Biochemist: The target is a sialidase domain-containing protein from Actinomycetota, possibly just one domain of it, and the binder is a 66-residue minibinder.

Target sequence: MAVRDPDTGAPVRTGAGLPAVAVDSSTGGNGTLYVAWADSRFSGGVRDDIALSKSTDGGLTWSTPTKVNQTTGSAPAFTPAVSVSGDGTVAVTYYDFRNNTSDPNTLPTDSWIVYSADHGATWGGEQRITPVSFDMDTAPVAPAARGHFLGEYEGLTHSGNTFLPFFAQTNSGNTANPTDIFFTTATP

Starting binder sequence: SYYFLEQVKNYLSTPDIVDILVLPVDNLVGALVIDKNATIKVAKVRVKDTDTAEEVARRIKEKLGL

Modelled complex:
């Protein structure tokens, strides 16, 4: 579904419908595939949350989608990425607007990471990976994007048991470079 | 496009590289590269609409020392 600034209704282009995919290459993971995407089914079509499904048979059958983001309130979540670390821990990153305020001139946005240590059965340990909210309203409005636009992709990989988010955010009002690429590390 | 980014990844690939992420944001292309020794390297380069995937990858390699 379309993502919008909750205060103004201004559109935000998120690459809705683009899935993120990862494989569990760990010894106990047996090549399990994980797919994550934005989906409004968990709110009855009111807002997007992050759905996840897994396949243990090489993509032939897929589990019933479950919500994995821990976004509070009515804020939408969007643009997920997924990775499985060397010990079989699954991580999903996503943006949401949970820290938005009533100020219509800003859209505070954060990126989050959440983990499963049990092959996607339960999820927790959510961490904020943006140390300060960035303002989505300062992202460029491109004609083809039909709204504020960071890009359609998030990156997430791992080295051993450390996750490596590689993601876009706005650049604090820098008009020469209004969006930029950021890197951090995250562990459960 | 997705095809362009996959070509950038292909030009970055060597036997010593175990993982590559490529991310387009505005007029930037960023790359995160992990080698077989678990060394993580990150670079970003400015791109123009007329740049080829090979040109972009060459500039990324230069910044990464590959």
């Amino acid at each position: 579904m379309a993502v919008r600034d909750p205060d103004t209704g201004a559109p935000v282009r998120t690459g809705a419908g683009l899935p993120a995919v990862a494989v569990d290459s760990s010894t106990g993971g047996n090549g399990t595939l994980y797919v994550a995407w934005a989906d409004s089914r968990f709110s009855g079509g009111v807002r997007d949350d992050i759905a996840l499904s897994k396949s243990t048979d090489g993509g032939l059958t897929w589990s019933t989608p479950t919500k994995v983001n821990q976004t509070t309130g009515s804020a939408p979540a969007f643009t997920p990425a997924v990775s499985v670390s060397g010990d079989g821990t699954v991580a999903v990153t996503y943006y949401d607007f949970r820290n938005n305020t009533s100020d219509p001139n800003t859209l505070p946005t954060d990126s989050w990471i959440v983990y499963s240590a049990d092959h996607g059965a339960t999820w927790g340990g959510e961490q904020r990976i943006t140390p300060v909210s960035f303002d989505m309203d300062t992202a460029p409005v491109a004609p083809a994007a039909r709204g504020h636009f960071l890009g359609e992709y998030e990156g997430l990989t791992h080295s051993g048991n450390t996750f490596l988010p590689f993601f876009a955010q706005t650049n604090s009002g820098n008009t020469a470079n209004p969006t930029d690429i950021f890197f951090t590390t995250a562990t459960p | 496009s997705y095809y362009f980014l996959e070509q950038v990844k292909n030009y970055l690939s060597t036997p010593d590289i175990v993982d590559i992420l490529v991310l387009p944001v505005d007029n930037l292309v960023g790359a995160l590269v992990i080698d077989k020794n678990a060394t993580i390297k990150v670079a970003k380069v400015r791109v123009k609409d007329t740049d080829t995937a090979e040109e972009v990858a060459r500039r990324i390699k230069e910044k990464l020392g590959l």

Where do they meet?

Structural biologist: On a patch of target strands and loops. The binder's strands cover the target's hydrophobic Leu164, Phe166, Ile181 and Phe183, with Tyr153, Thr157 and Asp180 also taking part. Every structure and outcome here is a model's prediction, untested by experiment.

Biochemist: Call the best design at each point the parent sequence. What happens when the binder takes aspartate 19 to leucine together with valine 42 to methionine?

Structural biologist: Asp19, on the first strand, hydrogen-bonds to the target's Thr157, while Val42, on the third, rests against its Phe166 and Phe183. This variant is far less likely to bind, by the model, and has no reliable placement. Losing a polar partner or crowding the phenylalanines could be responsible, but the two mutations cannot be separated.

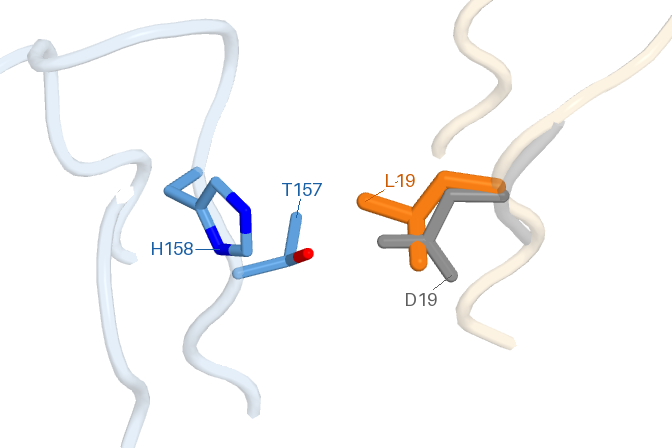
Aspartate 19 to leucine, overlaid on the parent's pose near target Thr157 and His158, with the old side chain gray, the new one orange and target residues blue. Each close-up shows one of several predicted models, with close polar atoms joined by dashes; the discussion ignores those that don't recur across predictions.

Biochemist: What about leucine 21 to glycine?

Structural biologist: Leu21, on the first strand, lies against the target's Gly155, Leu156, Thr157 and Phe166. The mutation is predicted to be very harmful. No convincing complex emerges, probably because glycine removes that hydrophobic packing and may also loosen the strand.

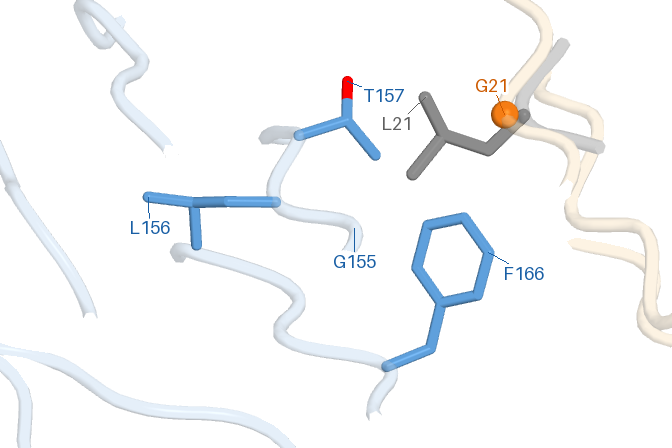
Leucine 21 to glycine, beside target Gly155, Leu156, Thr157 and Phe166.

Biochemist: And leucine 23 to phenylalanine?

Structural biologist: Further along that strand, Leu23 nestles among the target's Tyr153, Glu154, Phe166, Phe167 and Ile181. The variant is expected to be a much weaker binder. Its position on the target is uncertain, but a rigid ring may be too bulky for a space that accommodates leucine.

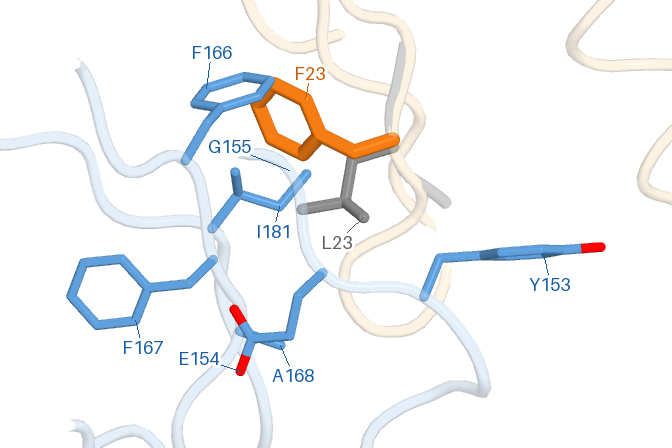
Leucine 23 to phenylalanine, overlaid on the parent's pose among target Tyr153, Glu154, Phe166, Phe167 and Ile181.

Biochemist: How does leucine 21 to alanine fare?

Structural biologist: This again replaces the leucine touching the target's Phe166 and Gly155 through Thr157. By the model, binding is far less likely, and no dependable pose appears. Alanine is less flexible than glycine, so the two results together suggest that the missing side-chain bulk is what matters.

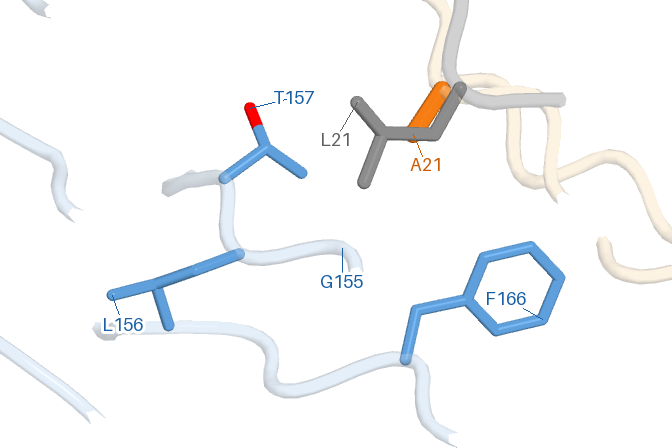
Leucine 21 to alanine, with target Gly155, Leu156, Thr157 and Phe166.

Biochemist: What does proline 24 to asparagine do?

Structural biologist: Pro24 ends the first strand, against the target's Tyr153. The mutation is predicted to be helpful, and this variant becomes the parent sequence. Asn24 only grazes the target's Gly151, but binder Val25 now reaches target Leu150, Leu28 meets target Ile181, and Lys44 hydrogen-bonds to that isoleucine's backbone. Releasing proline's backbone constraint may let the surrounding residues settle better.

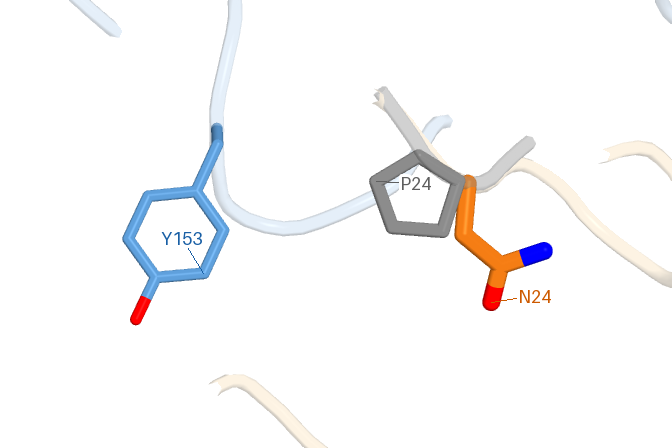
Proline 24 to asparagine, near target Tyr153.

Biochemist: What of aspartate 19 to glutamate with arginine 46 to lysine?

Structural biologist: Asp19 hydrogen-bonds to the target's Thr157, and Arg46, on the third strand, to its Asn177. A weaker binder is expected. Glu19 keeps its bond and leans on Thr157, but Lys46 hardly reaches Asn177. Binder Leu23 also loses target Glu154 and Phe167, and Leu28 loses target Ile181. Both charges are preserved, so side-chain length or shape probably matters at one or both positions.

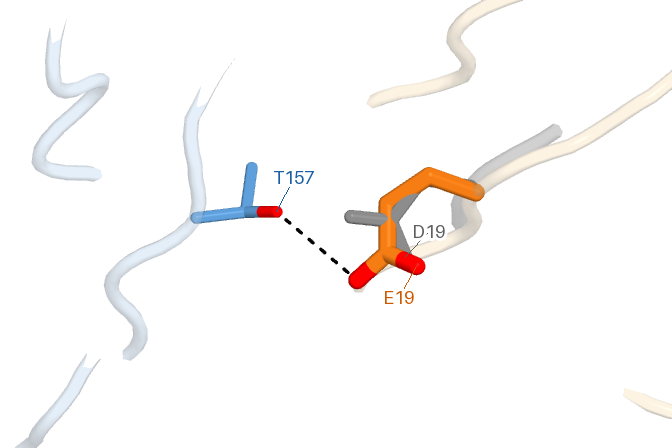
Aspartate 19 to glutamate, beside target Thr157.

Biochemist: And isoleucine 34 to valine?

Structural biologist: Ile34, on the second strand, contacts the target's Leu164. Shortening it is predicted to be harmless, with no advantage, so the parent sequence stays. Val34 merely brushes the target's Thr157, His158, Ser159 and Leu164, suggesting that close packing here contributes little.

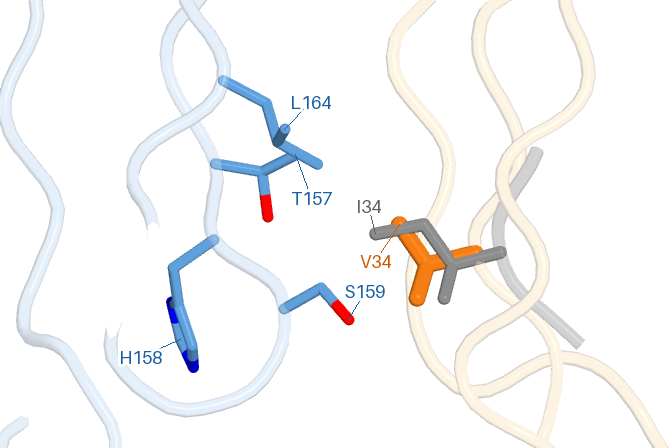
Isoleucine 34 to valine, near target Thr157, His158, Ser159 and Leu164.

Biochemist: What follows from lysine 44 to serine?

Structural biologist: From the third strand, Lys44 forms a salt bridge with the target's Asp180, and both packs against its Ile181 and bonds to that residue's backbone. The variant is much less likely to bind, by the model. Ser44 holds no consistent contact, and binder Leu23 loses target Tyr153, Glu154 and Phe167. Serine probably lacks the reach and charge to secure this side of the interface.

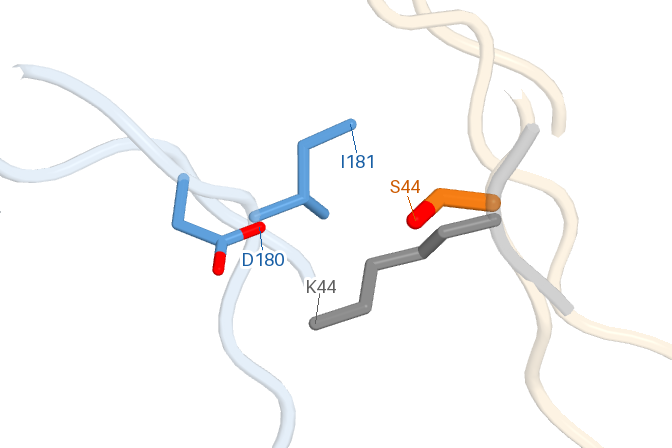
Lysine 44 to serine, with target Asp180 and Ile181.

Biochemist: How about valine 25 to threonine?

Structural biologist: Val25 sits in a loop touching the target's Leu150, Ala168, Thr179 and Ile181. This variant is expected to be a stronger binder and becomes the parent sequence. Thr25 lies against target Thr179, Asp180 and Ile181, and binder Asn24 gains a backbone-to-backbone hydrogen bond with target Glu152, although binder Leu23, Leu28 and Ile34 each give up some packing. Threonine keeps valine's branched shape while adding a hydroxyl, which may suit these partly polar surroundings.

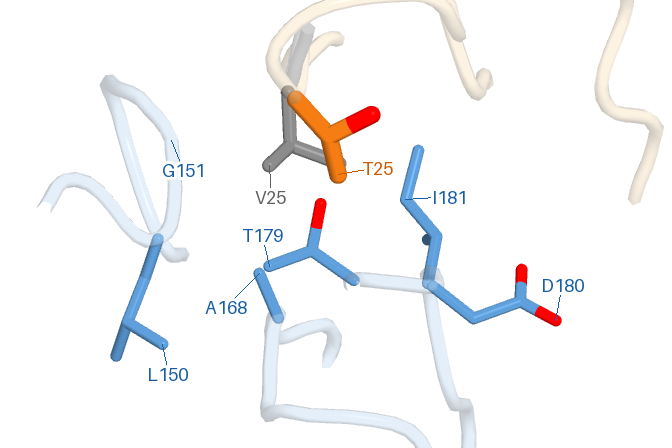
Valine 25 to threonine, among target Leu150, Ala168, Thr179, Asp180 and Ile181.

Biochemist: What happens with alanine 31 to glutamate?

Structural biologist: Ala31, on the second strand, makes only glancing contact with the target's Phe166. The mutation is predicted to be severely harmful, leaving no trustworthy pose. A longer, charged side chain probably fits poorly beside this hydrophobic surface, or it may disturb the binder's own fold.

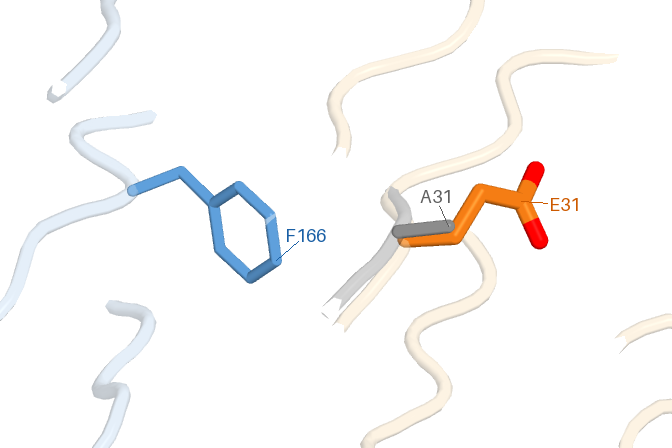
Alanine 31 to glutamate, overlaid on the parent's pose near target Phe166.

Biochemist: And leucine 23 to tyrosine with alanine 31 to methionine?

Structural biologist: Leu23 currently contacts the target's Tyr153, Phe166, Phe167 and Ile181, while Ala31 skims its Phe166. By the model, this variant is far less likely to bind. The binder shifts: Tyr23 makes a backbone hydrogen bond with target Glu152, and Met31 still only skims Phe166. Binder Tyr2 and Ile20 find new contacts, but Asp19 loses target Thr157 and Leu21 loses target Gly155 and Leu156. Either enlargement could displace the binder, though the phenylalanine variant also suggests that position 23 tolerates rings poorly.

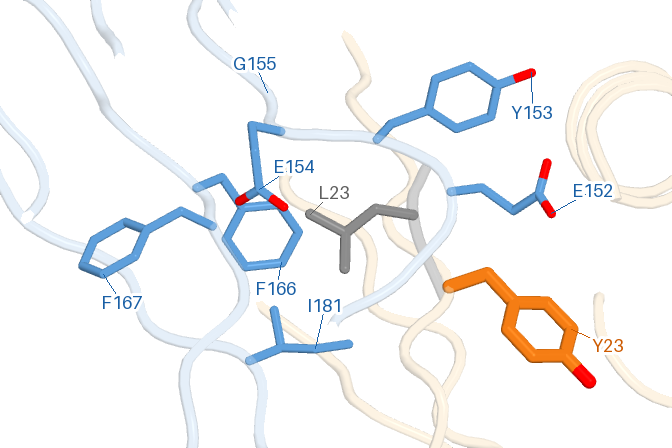
Leucine 23 to tyrosine, with target Glu152, Tyr153, Phe166, Phe167 and Ile181.

Biochemist: What about aspartate 26 to asparagine?

Structural biologist: This loop residue lightly touches the target's Pro140, Ala142, Phe149, Leu150 and Thr179. Predicted binding is about the same, and the mutation is not carried forward. Asn26 rests on target Pro178, and binder Asn24 and Thr25 gain hydrogen bonds to the target's backbone, while Lys44 loses its own. The gains and the loss may offset each other.

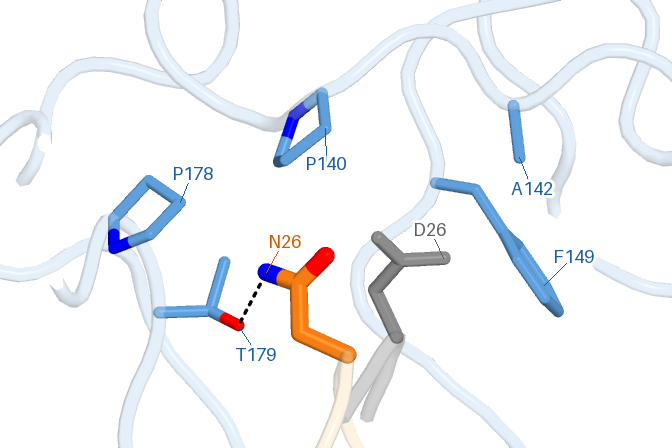
Aspartate 26 to asparagine, near target Pro140, Ala142, Phe149, Pro178 and Thr179.

Biochemist: How does leucine 21 to methionine compare?

Structural biologist: Leu21 still covers the target's Gly155, Leu156, Thr157 and Phe166. The swap is predicted to be harmless but no improvement, so leucine stays. Met21 touches the same residues, and binder Ile34 regains target Leu164. Unlike glycine or alanine, methionine apparently supplies enough hydrophobic bulk to fill this spot.

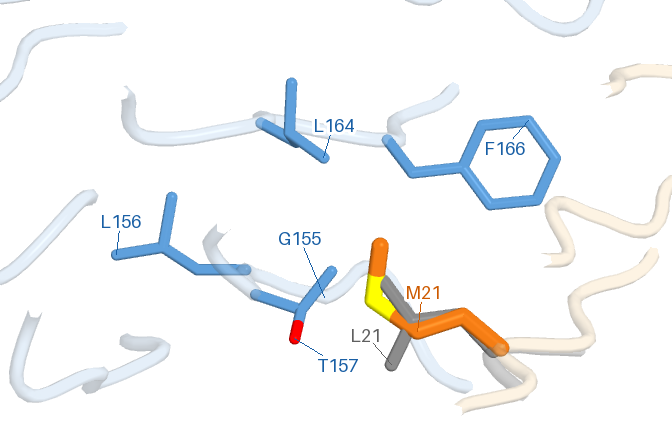
Leucine 21 to methionine, beside target Gly155, Leu156, Thr157, Leu164 and Phe166.

Biochemist: What comes of tyrosine 2 to histidine with arginine 46 to asparagine?

Structural biologist: Tyr2, in the first helix, packs against the target's Tyr153 and makes a backbone hydrogen bond with it, while Arg46 bonds to target Asn177. Together the mutations are predicted to be helpful, and both enter the parent sequence. His2 and Asn46 keep those interactions. Binder Asn27 gains a bond to the backbone of target Ala176, and Leu28 and Ile34 pick up target Asn177 and Leu164, respectively. A shorter residue 46 might let that target loop come closer, but neither mutation can be credited alone.

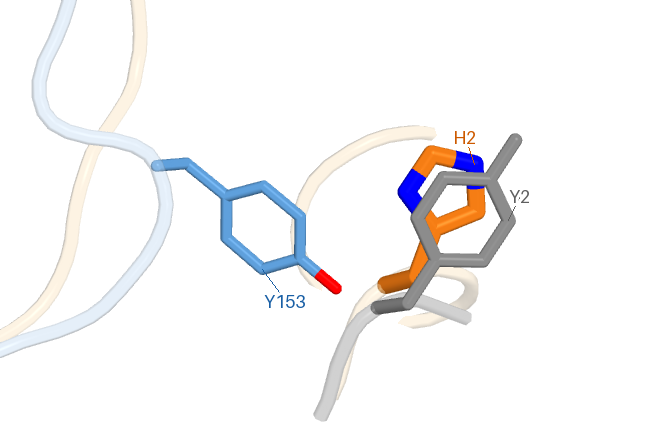
Tyrosine 2 to histidine, beside target Tyr153.

Biochemist: And aspartate 19 to asparagine?

Structural biologist: Asp19 still hydrogen-bonds to the target's Thr157. This variant is expected to be a weaker binder. Asn19 keeps the bond, so the contacts do not explain the result. Aspartate's charge and short reach may both matter, which would also fit the leucine and glutamate variants, though each carries a second mutation.

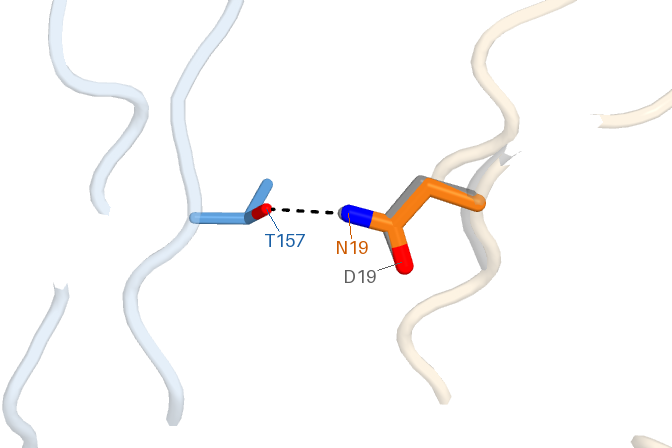
Aspartate 19 to asparagine, next to target Thr157.

Biochemist: What does glycine 30 to glutamine do?

Structural biologist: Gly30, on the second strand, is just in reach of the target's Phe166 and Ile181. Binding becomes much less likely, by the model, which cannot settle on a pose. There may be no room for a long side chain here, or the strand may need glycine's backbone freedom.

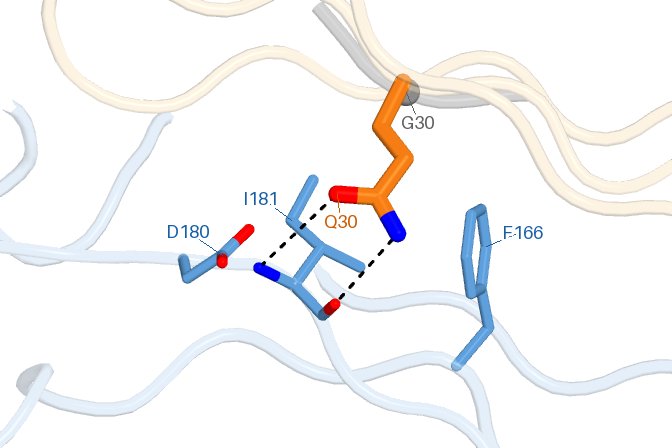
Glycine 30 to glutamine, near target Phe166, Asp180 and Ile181.

Biochemist: What about asparagine 24 to proline with threonine 25 to valine?

Structural biologist: Asn24 pairs its backbone with the target's Glu152, and Thr25 contacts target Thr179, Asp180 and Ile181. Restoring both starting residues is predicted to be harmful, so the parent sequence stands. Pro24 returns to target Tyr153, and Val25 adds target Ala168. However, the Glu152 bond disappears, as do the bonds from binder His2 to target Tyr153 and from Asn27 to target Ala176. Proline has no backbone amide hydrogen to donate, and the added packing apparently cannot replace these bonds.

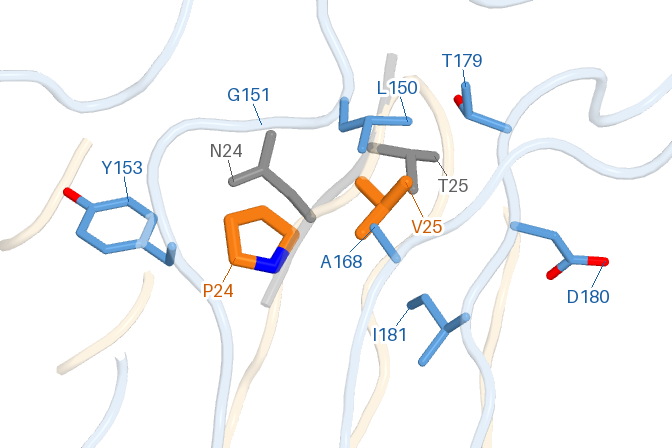
Asparagine 24 to proline and threonine 25 to valine, with target Tyr153, Ala168, Thr179, Asp180 and Ile181.

Biochemist: Which design comes out best overall?

Structural biologist: The one combining tyrosine 2 to histidine, proline 24 to asparagine, valine 25 to threonine and arginine 46 to asparagine. It is expected to be a much stronger binder than the starting design, and its interface is predicted with confidence.

Its sequence is: SHYFLEQVKNYLSTPDIVDILVLNTDNLVGALVIDKNATIKVAKVNVKDTDTAEEVARRIKEKLGL

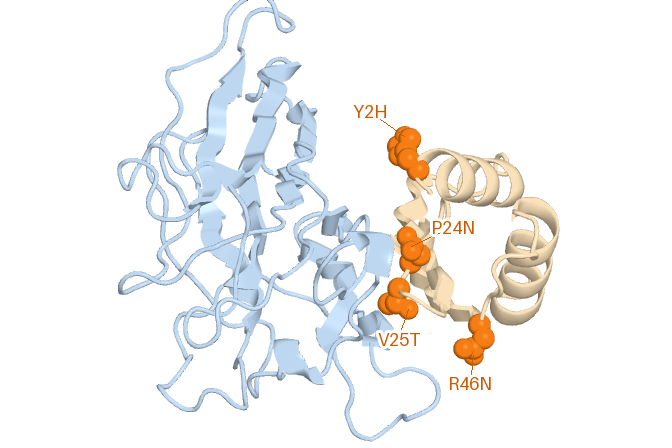
The whole final complex, with the target pale blue, the binder pale orange and side chains that differ from the start as orange spheres.

Biochemist: So what does this target want from a binder?

Structural biologist: The predictions favor a closely fitted hydrophobic center over the target's Phe166, with leucine or methionine at binder position 21 and leucine at 23. Binder Leu32, Ile40 and Val42 extend that surface toward target Leu164 and Phe183, while His2 and Leu5 cover target Tyr153.

Around it, they favor polar binder residues: aspartate at 19 for target Thr157, lysine at 44 for target Asp180 and Ile181, asparagine at 24 with its backbone free to pair with target Glu152, and threonine at 25. Asparagine at 46, facing target Asn177, is favored in combination with histidine at 2. Position 34 tolerates valine, and 26 tolerates asparagine.

They argue against tiny residues at 21, aromatic rings at 23, proline at 24, a short neutral residue at 44 and replacing Asp19. They also favor keeping binder positions 30 and 31 small, however little those residues touch the target.